# Antibody Fv design against a Labrys DUF982 domain-containing protein

This site on the DUF982 domain-containing protein from Labrys poses a mixed chemical problem. Hydrophobic side chains lie among charged ones on its helices, beside a loop with exposed backbone. A binder has to cover the nonpolar surface without stranding the polar groups.

Target sequence: MDDKKLWSCPVRFETGLGQYRTIADTEDAIRFMASNWPTVGGEAHESAQQICIEALEGYVPADDARDAFIEACCEARIIVMSSA

Starting Fv: VH: DVQLQESGPSLVKPSQTLSLTCSVTGDSVSSGAWSWIRKFPGNRLEYMGFVNYEGSTYYNPSLKSRISITRDTSKNQYYLDLNSVTTEDTATYYCANNGGKYWGQGTLVTVSA VL: DIVLTQSPATLSVTPGNSVSLSCRASQSVLLLLHWYQQKSHESPRLLIKYSDELESGIPSRFSGSGSGTDFTLSINSVETEDFGMYFCQQRLSRPYTFGGGTKLEIK

Predicted structure:
């Protein structure tokens, strides 16, 4: 039994000078996009929120949420450092 | 038109396993996610868990060692097994799609010696 | 677990008047809060999803609002078929917990 919905590979990025954040699951991604997003948002940000909700509900793979979050990062000019 | 229906015994003795079936029509158990929820006397609702399109499960930690949710895609059914029941497991049990739009009618299961 | 506290426990209203039901979360659930109605001997019925999205087939006299920790279900001009129990449920953090419910009854 797997109670966790961890991403297969965490997303790591810099949030400030020498400060880093690692997002490893869908709930953490939604919380980050809702409260810490550096821009007003956009199409990829909205899509990532919707896909993350679908993943929480079990309707799509957790890694689809990861991929959508990375696309939102790209839109917001957040440089992803350790996507494997 | 999606419909869900619970079936199983209405009376279970303490220490036994409570086993319920949810029959789904109008949608496929092999897509989406399918959950069990129960309502205790006194109107307290508890989310028990789900099984999804790839057979992955989530279980409420309060039930983790006792609960199993499985599916049979050929019968378009999914199942609840709750082990080692006590009188505190007396509740109305509902199956529902995980989004909460479609619910079965509910089945009262009484745990009594 | 995120605790959802619904108030009041019982709300008496004369049909035709409007009411608001409160749901407060012990920590932020963002917008991921659903509202259900349950009448005697019936299954829960989804009314509002994601704080303010009216579910298809639900009368427009129902509306939802709020975000974070404080949420409201509003019923404009209550009708006799609206009496029953109302539950909120959060869908951000597993397990997906429910509130204790508000009973809406005729005054």
């Amino acid at each position: 039994m797997d109670d966790k919905k961890l991403w297969s590979c965490p997303v790591r990025f810099e949030t400030g000078l020498g400060q880093y954040r690692t997002i490893a699951d869908t709930e953490d991604a939604i919380r980050f996009m809702a409260s810490n997003w550096p821009t007003v948002g956009g199409e990829a940000h909205e899509s990532a929120q919707q896909i993350c909700i679908e993943a929480l509900e079990g309707y799509v793979p957790a890694d689809d949420a990861r991929d959508a979050f990375i696309e939102a990062c790209c839109e917001a000019r957040i440089i992803v450092m350790s996507s494997a | 038109d999606v419909q869900l229906q619970e079936s199983g015994p209405s009376l279970v003795k303490p220490s036994q396993t409570l086993s319920l079936t949810c029959s789904v029509t109008g949608d496929s158990v092999s897509s989406g996610a399918w959950s069990w929820i129960r309502k205790f006397p006194g109107n307290r609702l508890e989310y028990m868990g789900f099984v999804n399109y790839e057979g992955s499960t989530y279980y409420n930690p309060s039930l983790k060692s006792r609960i199993s949710i499985t599916r049979d895609t050929s019968k378009n059914q999914y199942y609840l097994d709750l082990n080692s029941v006590t009188t505190e497991d007396t509740a109305t049990y509902y199956c529902a799609n995980n989004g909460g739009k479609y619910w079965g009618q509910g089945t009262l299961v009484t745990v009594s010696a | 677990d995120i605790v959802l506290t619904q108030s009041p426990a019982t709300l008496s209203v004369t049909p035709g008047n409007s009411v608001s039901l409160s749901c407060r979360a012990s920590q932020s659930v963002l917008l991921l809060l659903h509202w259900y109605q349950q009448k005697s001997h019936e299954s829960p019925r989804l009314l509002i999803k994601y704080s303010d999205e009216l579910e298809s087939g639900i009368p427009s006299r129902f509306s939802g609002s709020g975000s974070g920790t404080d949420f409201t279900l509003s019923i404009n001009s209550v009708e006799t078929e609206d009496f029953g129990m109302y539950f909120c449920q959060q869908r951000l953090s597993r397990p997906y917990t429910f509130g204790g419910g508000t009973k809406l009854e005729i005054k």

All structures and binding effects here are computed from a prediction of the interface, and none is measured. Numbering runs sequentially along each chain, not by an antibody scheme. Binder residues carry HC (heavy chain) or LC (light chain), and unlabelled residues belong to the target.

At the outset, the heavy chain meets the Glu57–Pro61 stretch, while the light chain covers the helical face from Glu27 to Ala34, along with Ile53, Leu56 and Glu57. Each round is compared with the reference, the best design up to that point.

## Round 1: CDR-H1, H2, H3 and L3

With HC p.Gly32Tyr, HC p.Asn52Glu, HC p.Gly99Asn and LC p.Ser93Leu, predicted binding is much weaker. In the reference, HC Gly32 grazes Gly58 and Tyr59, and hydrogen bonds link HC Asn52 to the Gly58 backbone, the HC Gly99 backbone to Tyr59, and LC Ser93 to Glu27 and Arg31. The variant cannot be placed reliably. Crowding or lost hydrogen bonds could be responsible, but no mutation can be singled out.

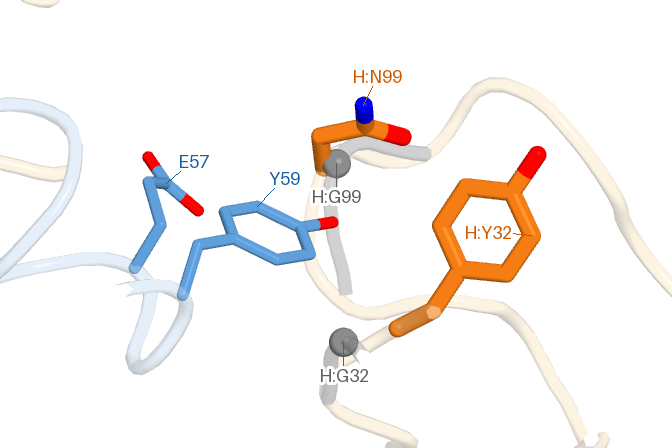
HC p.Gly99Asn and HC p.Gly32Tyr overlaid on the reference pose near Glu57 and Tyr59, with old side chains gray, new ones orange and target residues blue. Throughout, dashed lines are the polar contacts of just the one model drawn; the text follows the consensus of the predictions, so the two can differ.

## Round 2: CDR-L3

LC p.Ser93Lys is predicted to diminish binding. Serine hydrogen-bonds to Glu27 and Arg31, whereas lysine only rests against Glu27, and LC Leu92 loses Arg31 too. New CDR-H2 contacts with Asp3 do not compensate. A small hydroxyl probably suits this oppositely charged pair better than a long cation.

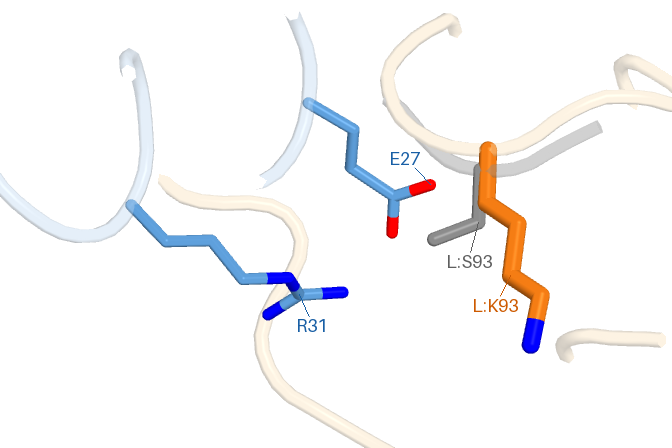
LC p.Ser93Lys with Glu27 and Arg31.

## Round 3: CDR-H2

HC p.Ser56Asp leaves predicted affinity about the same. Aspartate turns a glancing contact with Lys5 into a salt bridge, and HC Tyr58 reaches Asp3. An ion pair near the target's N-terminus may be too exposed to add much. The starting design remains the reference.

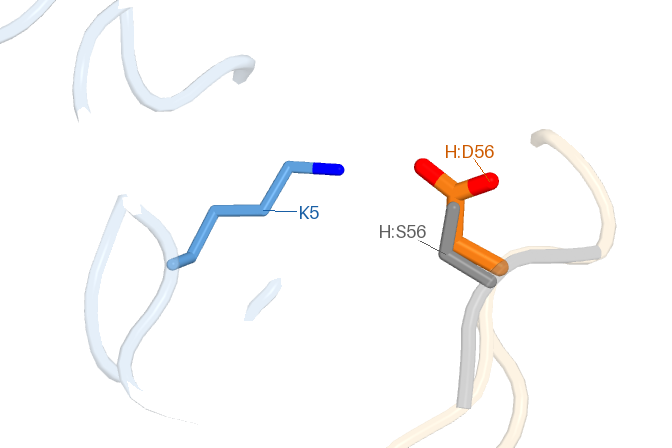
HC p.Ser56Asp with Lys5.

## Round 4: CDR-H3 and L3

The modelled interface improves greatly with HC p.Gly99Arg and LC p.Arg94Asn. Where glycine offers a backbone hydrogen bond to Tyr59, HC Arg99 lies against that residue and forms a salt bridge with Glu57. LC Asn94 gives up the arginine's hydrogen bond to the Leu56 backbone and only skims Asp3 and Glu27. LC Arg91 loses its own bridge to Glu57, and LC Leu92 leaves Ile30.

An arginine that supplies both charge pairing and packing is a plausible source of the gain, though the mutations are not separated. Both enter the reference.

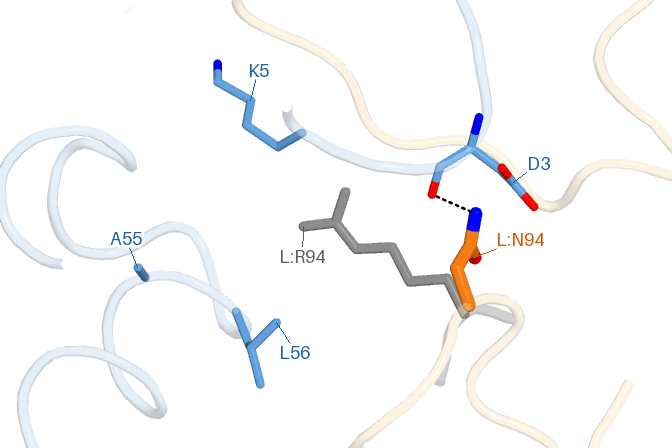
LC p.Arg94Asn with Asp3, Lys5, Ala55 and Leu56.

## Round 5: CDR-H2 and L3

Predicted affinity decreases sharply with HC p.Asn52His and LC p.Leu92Tyr. The histidine hydrogen-bonds to the backbone of Gly58, which HC Asn52 now only brushes. The tyrosine sits on Ile30 and Ala34 instead of the leucine's Glu27 and Arg31. The pose shifts, pulling HC Ala33 and HC Phe50 off Gly58 and HC Tyr53 off Tyr59. That lost packing appears to outweigh new contacts, including a salt bridge from HC Glu54 to Lys5.

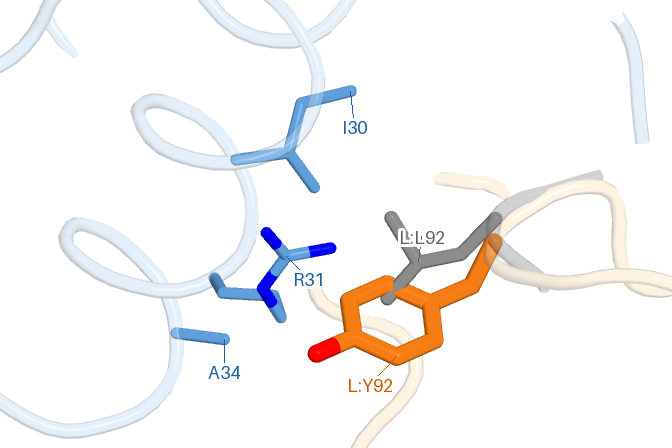
LC p.Leu92Tyr with Ile30, Arg31 and Ala34, the old binder overlaid on the new pose.

## Round 6: CDR-H2 and H3

HC p.Tyr58Ala with HC p.Asn98Thr performs on a par with the reference in silico. Alanine sheds most of the tyrosine's contact with Asp3 and Lys4. Threonine touches Glu57 without the asparagine's hydrogen bond to its backbone, and HC Phe50 loses Glu57. These contacts seem dispensable here, but neither mutation is kept.

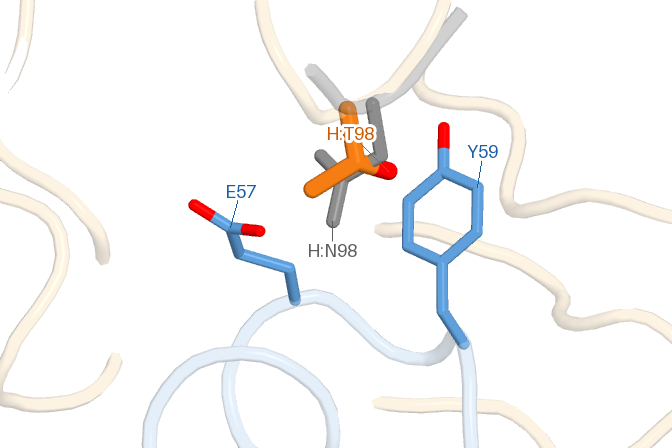
HC p.Asn98Thr with Glu57 and Tyr59.

## Round 7: CDR-H3 and L3

HC p.Asn98Tyr combined with LC p.Arg91Asp underperforms badly in silico. HC Asn98 bonds to the Glu57 backbone in the reference, and LC Arg91 lies at the edge of Leu56 and Glu57. No dependable pose emerges for the variant. The ring may be too large, the new carboxylate may repel Glu57, or both.

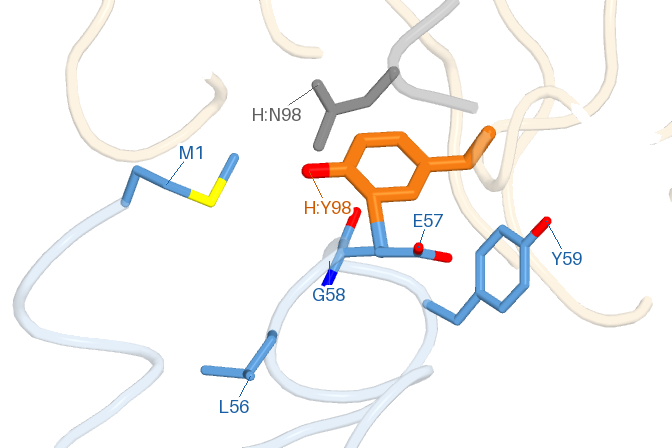
HC p.Asn98Tyr with Met1, Leu56, Glu57, Gly58 and Tyr59.

## Round 8: CDR-H1 and H3

Pairing HC p.Gly32Leu with HC p.Asn98Tyr makes predicted binding far weaker. Both add bulk, one beside Gly58 and Tyr59 and the other at the Glu57 backbone, and the binder's placement becomes uncertain. Rounds 1 and 7 also suggest limited room at these positions, although neither is ever changed alone.

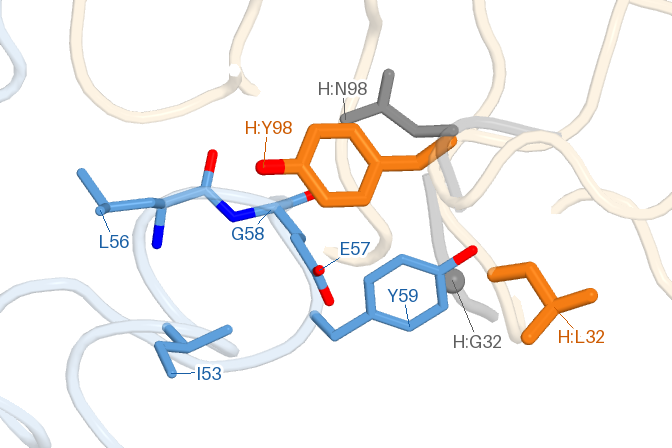
HC p.Asn98Tyr and HC p.Gly32Leu overlaid on the reference pose, with Ile53, Leu56, Glu57, Gly58 and Tyr59.

## Round 9: CDR-H2, L1 and L3

Under HC p.Phe50Leu, HC p.Tyr53Ser, LC p.Ser28Asn and LC p.Asn94His, the modelled interface deteriorates severely. The binder adopts a different pose. HC Leu50 lacks the phenylalanine's contact with Glu57 and Gly58, and HC Ser53 trades packing against Tyr59 and Val60 for a hydrogen bond to the Gly58 backbone. LC Asn28 bonds to the Ala34 backbone, replacing the serine's backbone link to Arg31, while LC His94 finds no lasting partner. Removing both aromatic rings may leave the target loop poorly supported.

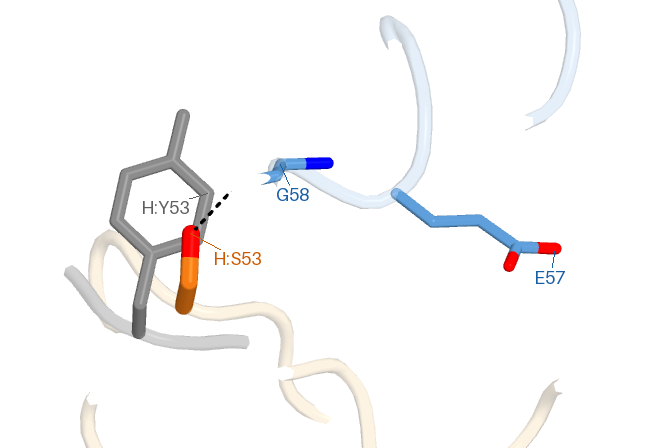
HC p.Tyr53Ser with Glu57 and Gly58, the old binder overlaid on the new pose.

## Round 10: CDR-H2, L2 and L3

HC p.Tyr53Trp, HC p.Tyr58Phe, LC p.Tyr50Leu and LC p.Leu92Gly together are predicted to diminish binding greatly. In the reference, HC Tyr53 covers Tyr59 and Val60, HC Tyr58 meets Asp3 and Lys4, and LC Leu92 lies across Glu27 and Arg31. LC Tyr50 both contacts Ile53 and hydrogen-bonds to Glu57, a double role leucine cannot fill. The variant has no trustworthy pose, so the cause stays unresolved.

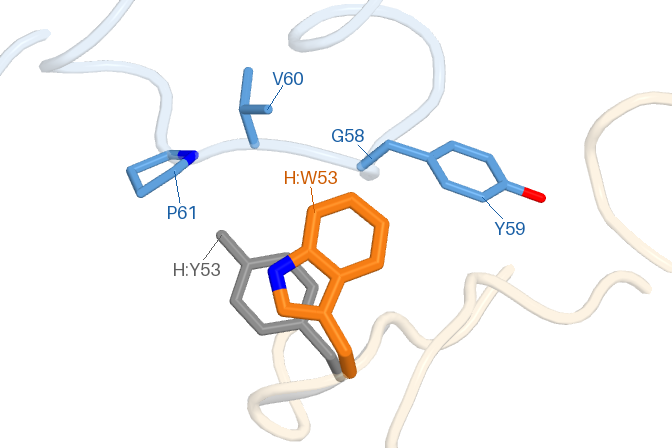
HC p.Tyr53Trp overlaid on the reference pose, with Gly58, Tyr59, Val60 and Pro61.

## Round 11: CDR-H1

With HC p.Ala33Asn alone, predicted affinity decreases steeply. The alanine nestles against Gly58 and Tyr59, and with asparagine no convincing complex is modelled. A polar amide probably fits poorly in this close contact, where it may shed water without gaining hydrogen-bond partners.

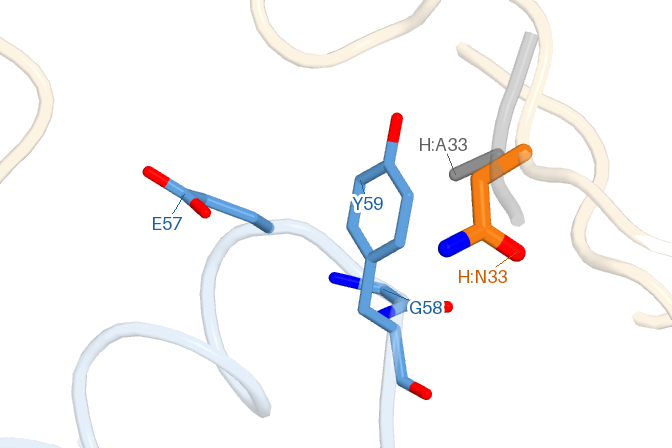
HC p.Ala33Asn overlaid on the reference pose, with Glu57, Gly58 and Tyr59.

## Round 12: CDR-L3

LC p.Ser93Lys, now on the round 4 reference, leaves predicted binding essentially unchanged. Lysine again replaces a hydrogen bond to Glu27 with simple contact. HC Phe50 loses Gly58, and LC Ser28 loses its backbone bond to Arg31. The serine in this reference no longer bonds to Arg31, which may explain why replacing it costs less than in round 2. The mutation is not kept.

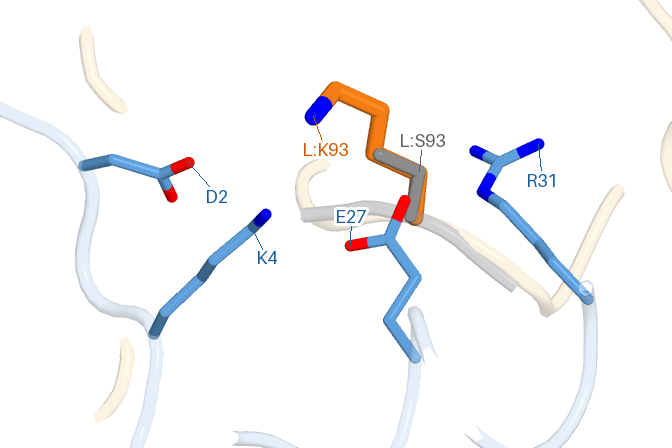
LC p.Ser93Lys with Asp2, Lys4, Glu27 and Arg31.

## Round 13: CDR-L3

LC p.Tyr96Phe is predicted to boost binding. Deleting the hydroxyl removes a hydrogen bond to the Leu56 backbone and leaves the ring only just in reach of that residue. Meanwhile, HC Arg99 gains a salt bridge with Glu54 and a backbone hydrogen bond to Tyr59, and LC Arg91 settles against Glu57. The benefit thus seems indirect, perhaps from letting neighbours seat better. This variant becomes the reference.

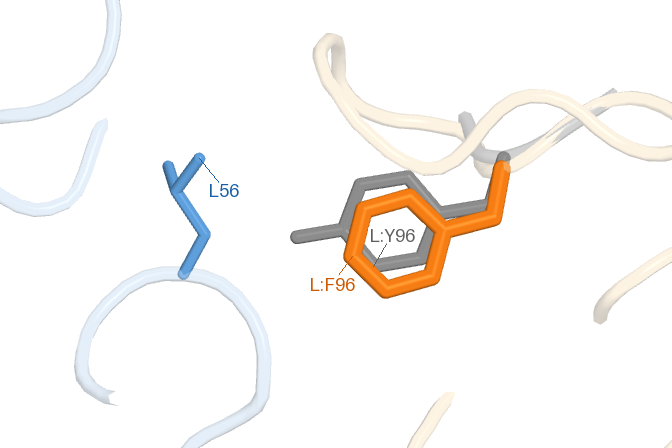
LC p.Tyr96Phe with Leu56.

## Round 14: CDR-H1 and L3

The modelled interface holds steady with HC p.Ala33Val and LC p.Asn94Lys. Valine keeps the alanine's contact with Gly58 and Tyr59, though not its backbone hydrogen bond to Tyr59. Lysine bonds to the Leu56 backbone, where asparagine only grazes Asp3. LC Leu92 gains Ile30 and LC Phe96 gains Glu57, but HC Lys64 loses a salt bridge with Asp3. Tolerance of valine suggests that round 11 reflects polarity or shape more than size. Neither mutation is carried forward.

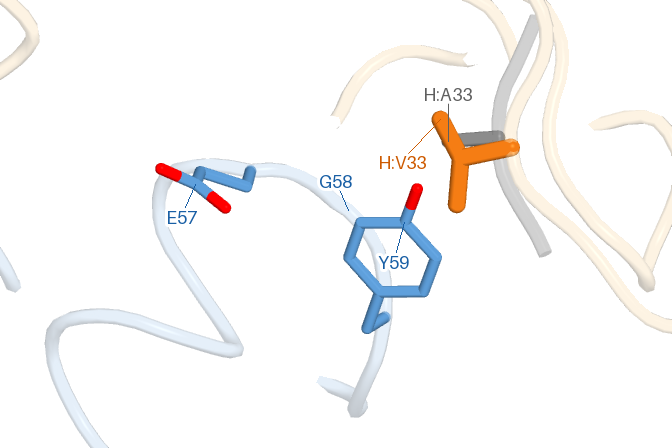
HC p.Ala33Val with Glu57, Gly58 and Tyr59.

## Round 15: CDR-H2 and L1

The combination of HC p.Asn52Asp, HC p.Tyr53Phe, HC p.Thr57Ala and LC p.Leu31Trp outperforms the reference in silico. LC Trp31 spreads over Ile30, Gln49 and Ile53, where leucine makes no stable contact. HC Phe53 retains Tyr59 and Val60, adds Pro61 and forms a backbone-to-backbone hydrogen bond with Gly58. HC Asp52 touches Gly58 without the asparagine's hydrogen bond, HC Phe50 loses Gly58, and HC position 57 stays clear of the target.

Wider hydrophobic coverage is a likely explanation, although no mutation is isolated. All four are kept.

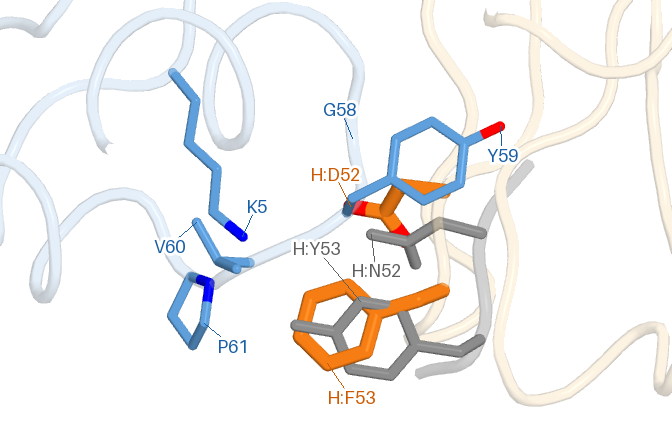
HC p.Tyr53Phe and HC p.Asn52Asp with Lys5, Gly58, Tyr59, Val60 and Pro61.

## The resulting design

The round 15 design is the best overall, combining the mutations of rounds 4, 13 and 15. Its predicted binding is far stronger than that of the starting Fv, and its interface is modelled with confidence.

Final Fv: VH: DVQLQESGPSLVKPSQTLSLTCSVTGDSVSSGAWSWIRKFPGNRLEYMGFVDFEGSAYYNPSLKSRISITRDTSKNQYYLDLNSVTTEDTATYYCANNRGKYWGQGTLVTVSA VL: DIVLTQSPATLSVTPGNSVSLSCRASQSVLWLLHWYQQKSHESPRLLIKYSDELESGIPSRFSGSGSGTDFTLSINSVETEDFGMYFCQQRLSNPFTFGGGTKLEIK

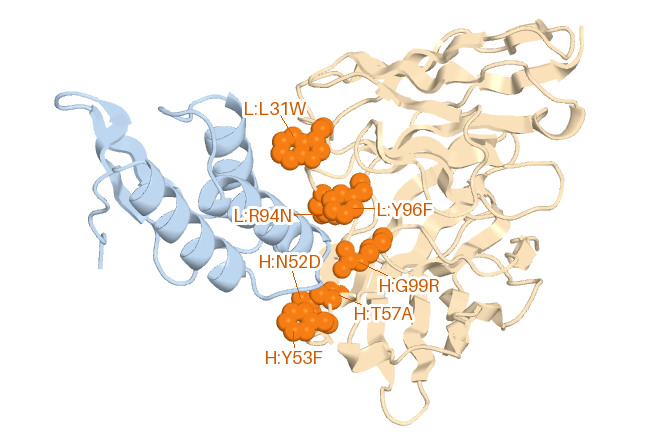
The final complex, with the target pale blue, the binder pale orange and side chains that differ from the start as orange spheres.

## What the target wants

Around Glu57, the predictions favor cations and hydrogen-bond donors. In the final model, HC Arg99 and LC Arg91 form salt bridges with it, while LC Tyr50 and HC Asn98 supply hydrogen bonds. Beside them, phenylalanine is preferred to tyrosine at LC 96.

Along Gly58–Pro61, the favored arrangement is a small nonpolar residue at HC 33 and an aromatic ring at HC 53. On the helices, LC Leu30, LC Trp31, LC Leu32 and LC Tyr50 cover the patch formed by Ile30, Ala34 and Ile53. LC Leu92 and LC Ser93 serve the charged edge at Glu27 and Arg31, where lysine at LC 93 brings no predicted gain.

The clearest thing to avoid is asparagine at HC 33. On the weaker evidence of combined mutations, the predictions also disfavor bulk at HC 32 and HC 98, an acid at LC 91, and stripping the rings from HC 50 and HC 53. Adding or removing contacts with Asp3–Lys5 appears to matter little.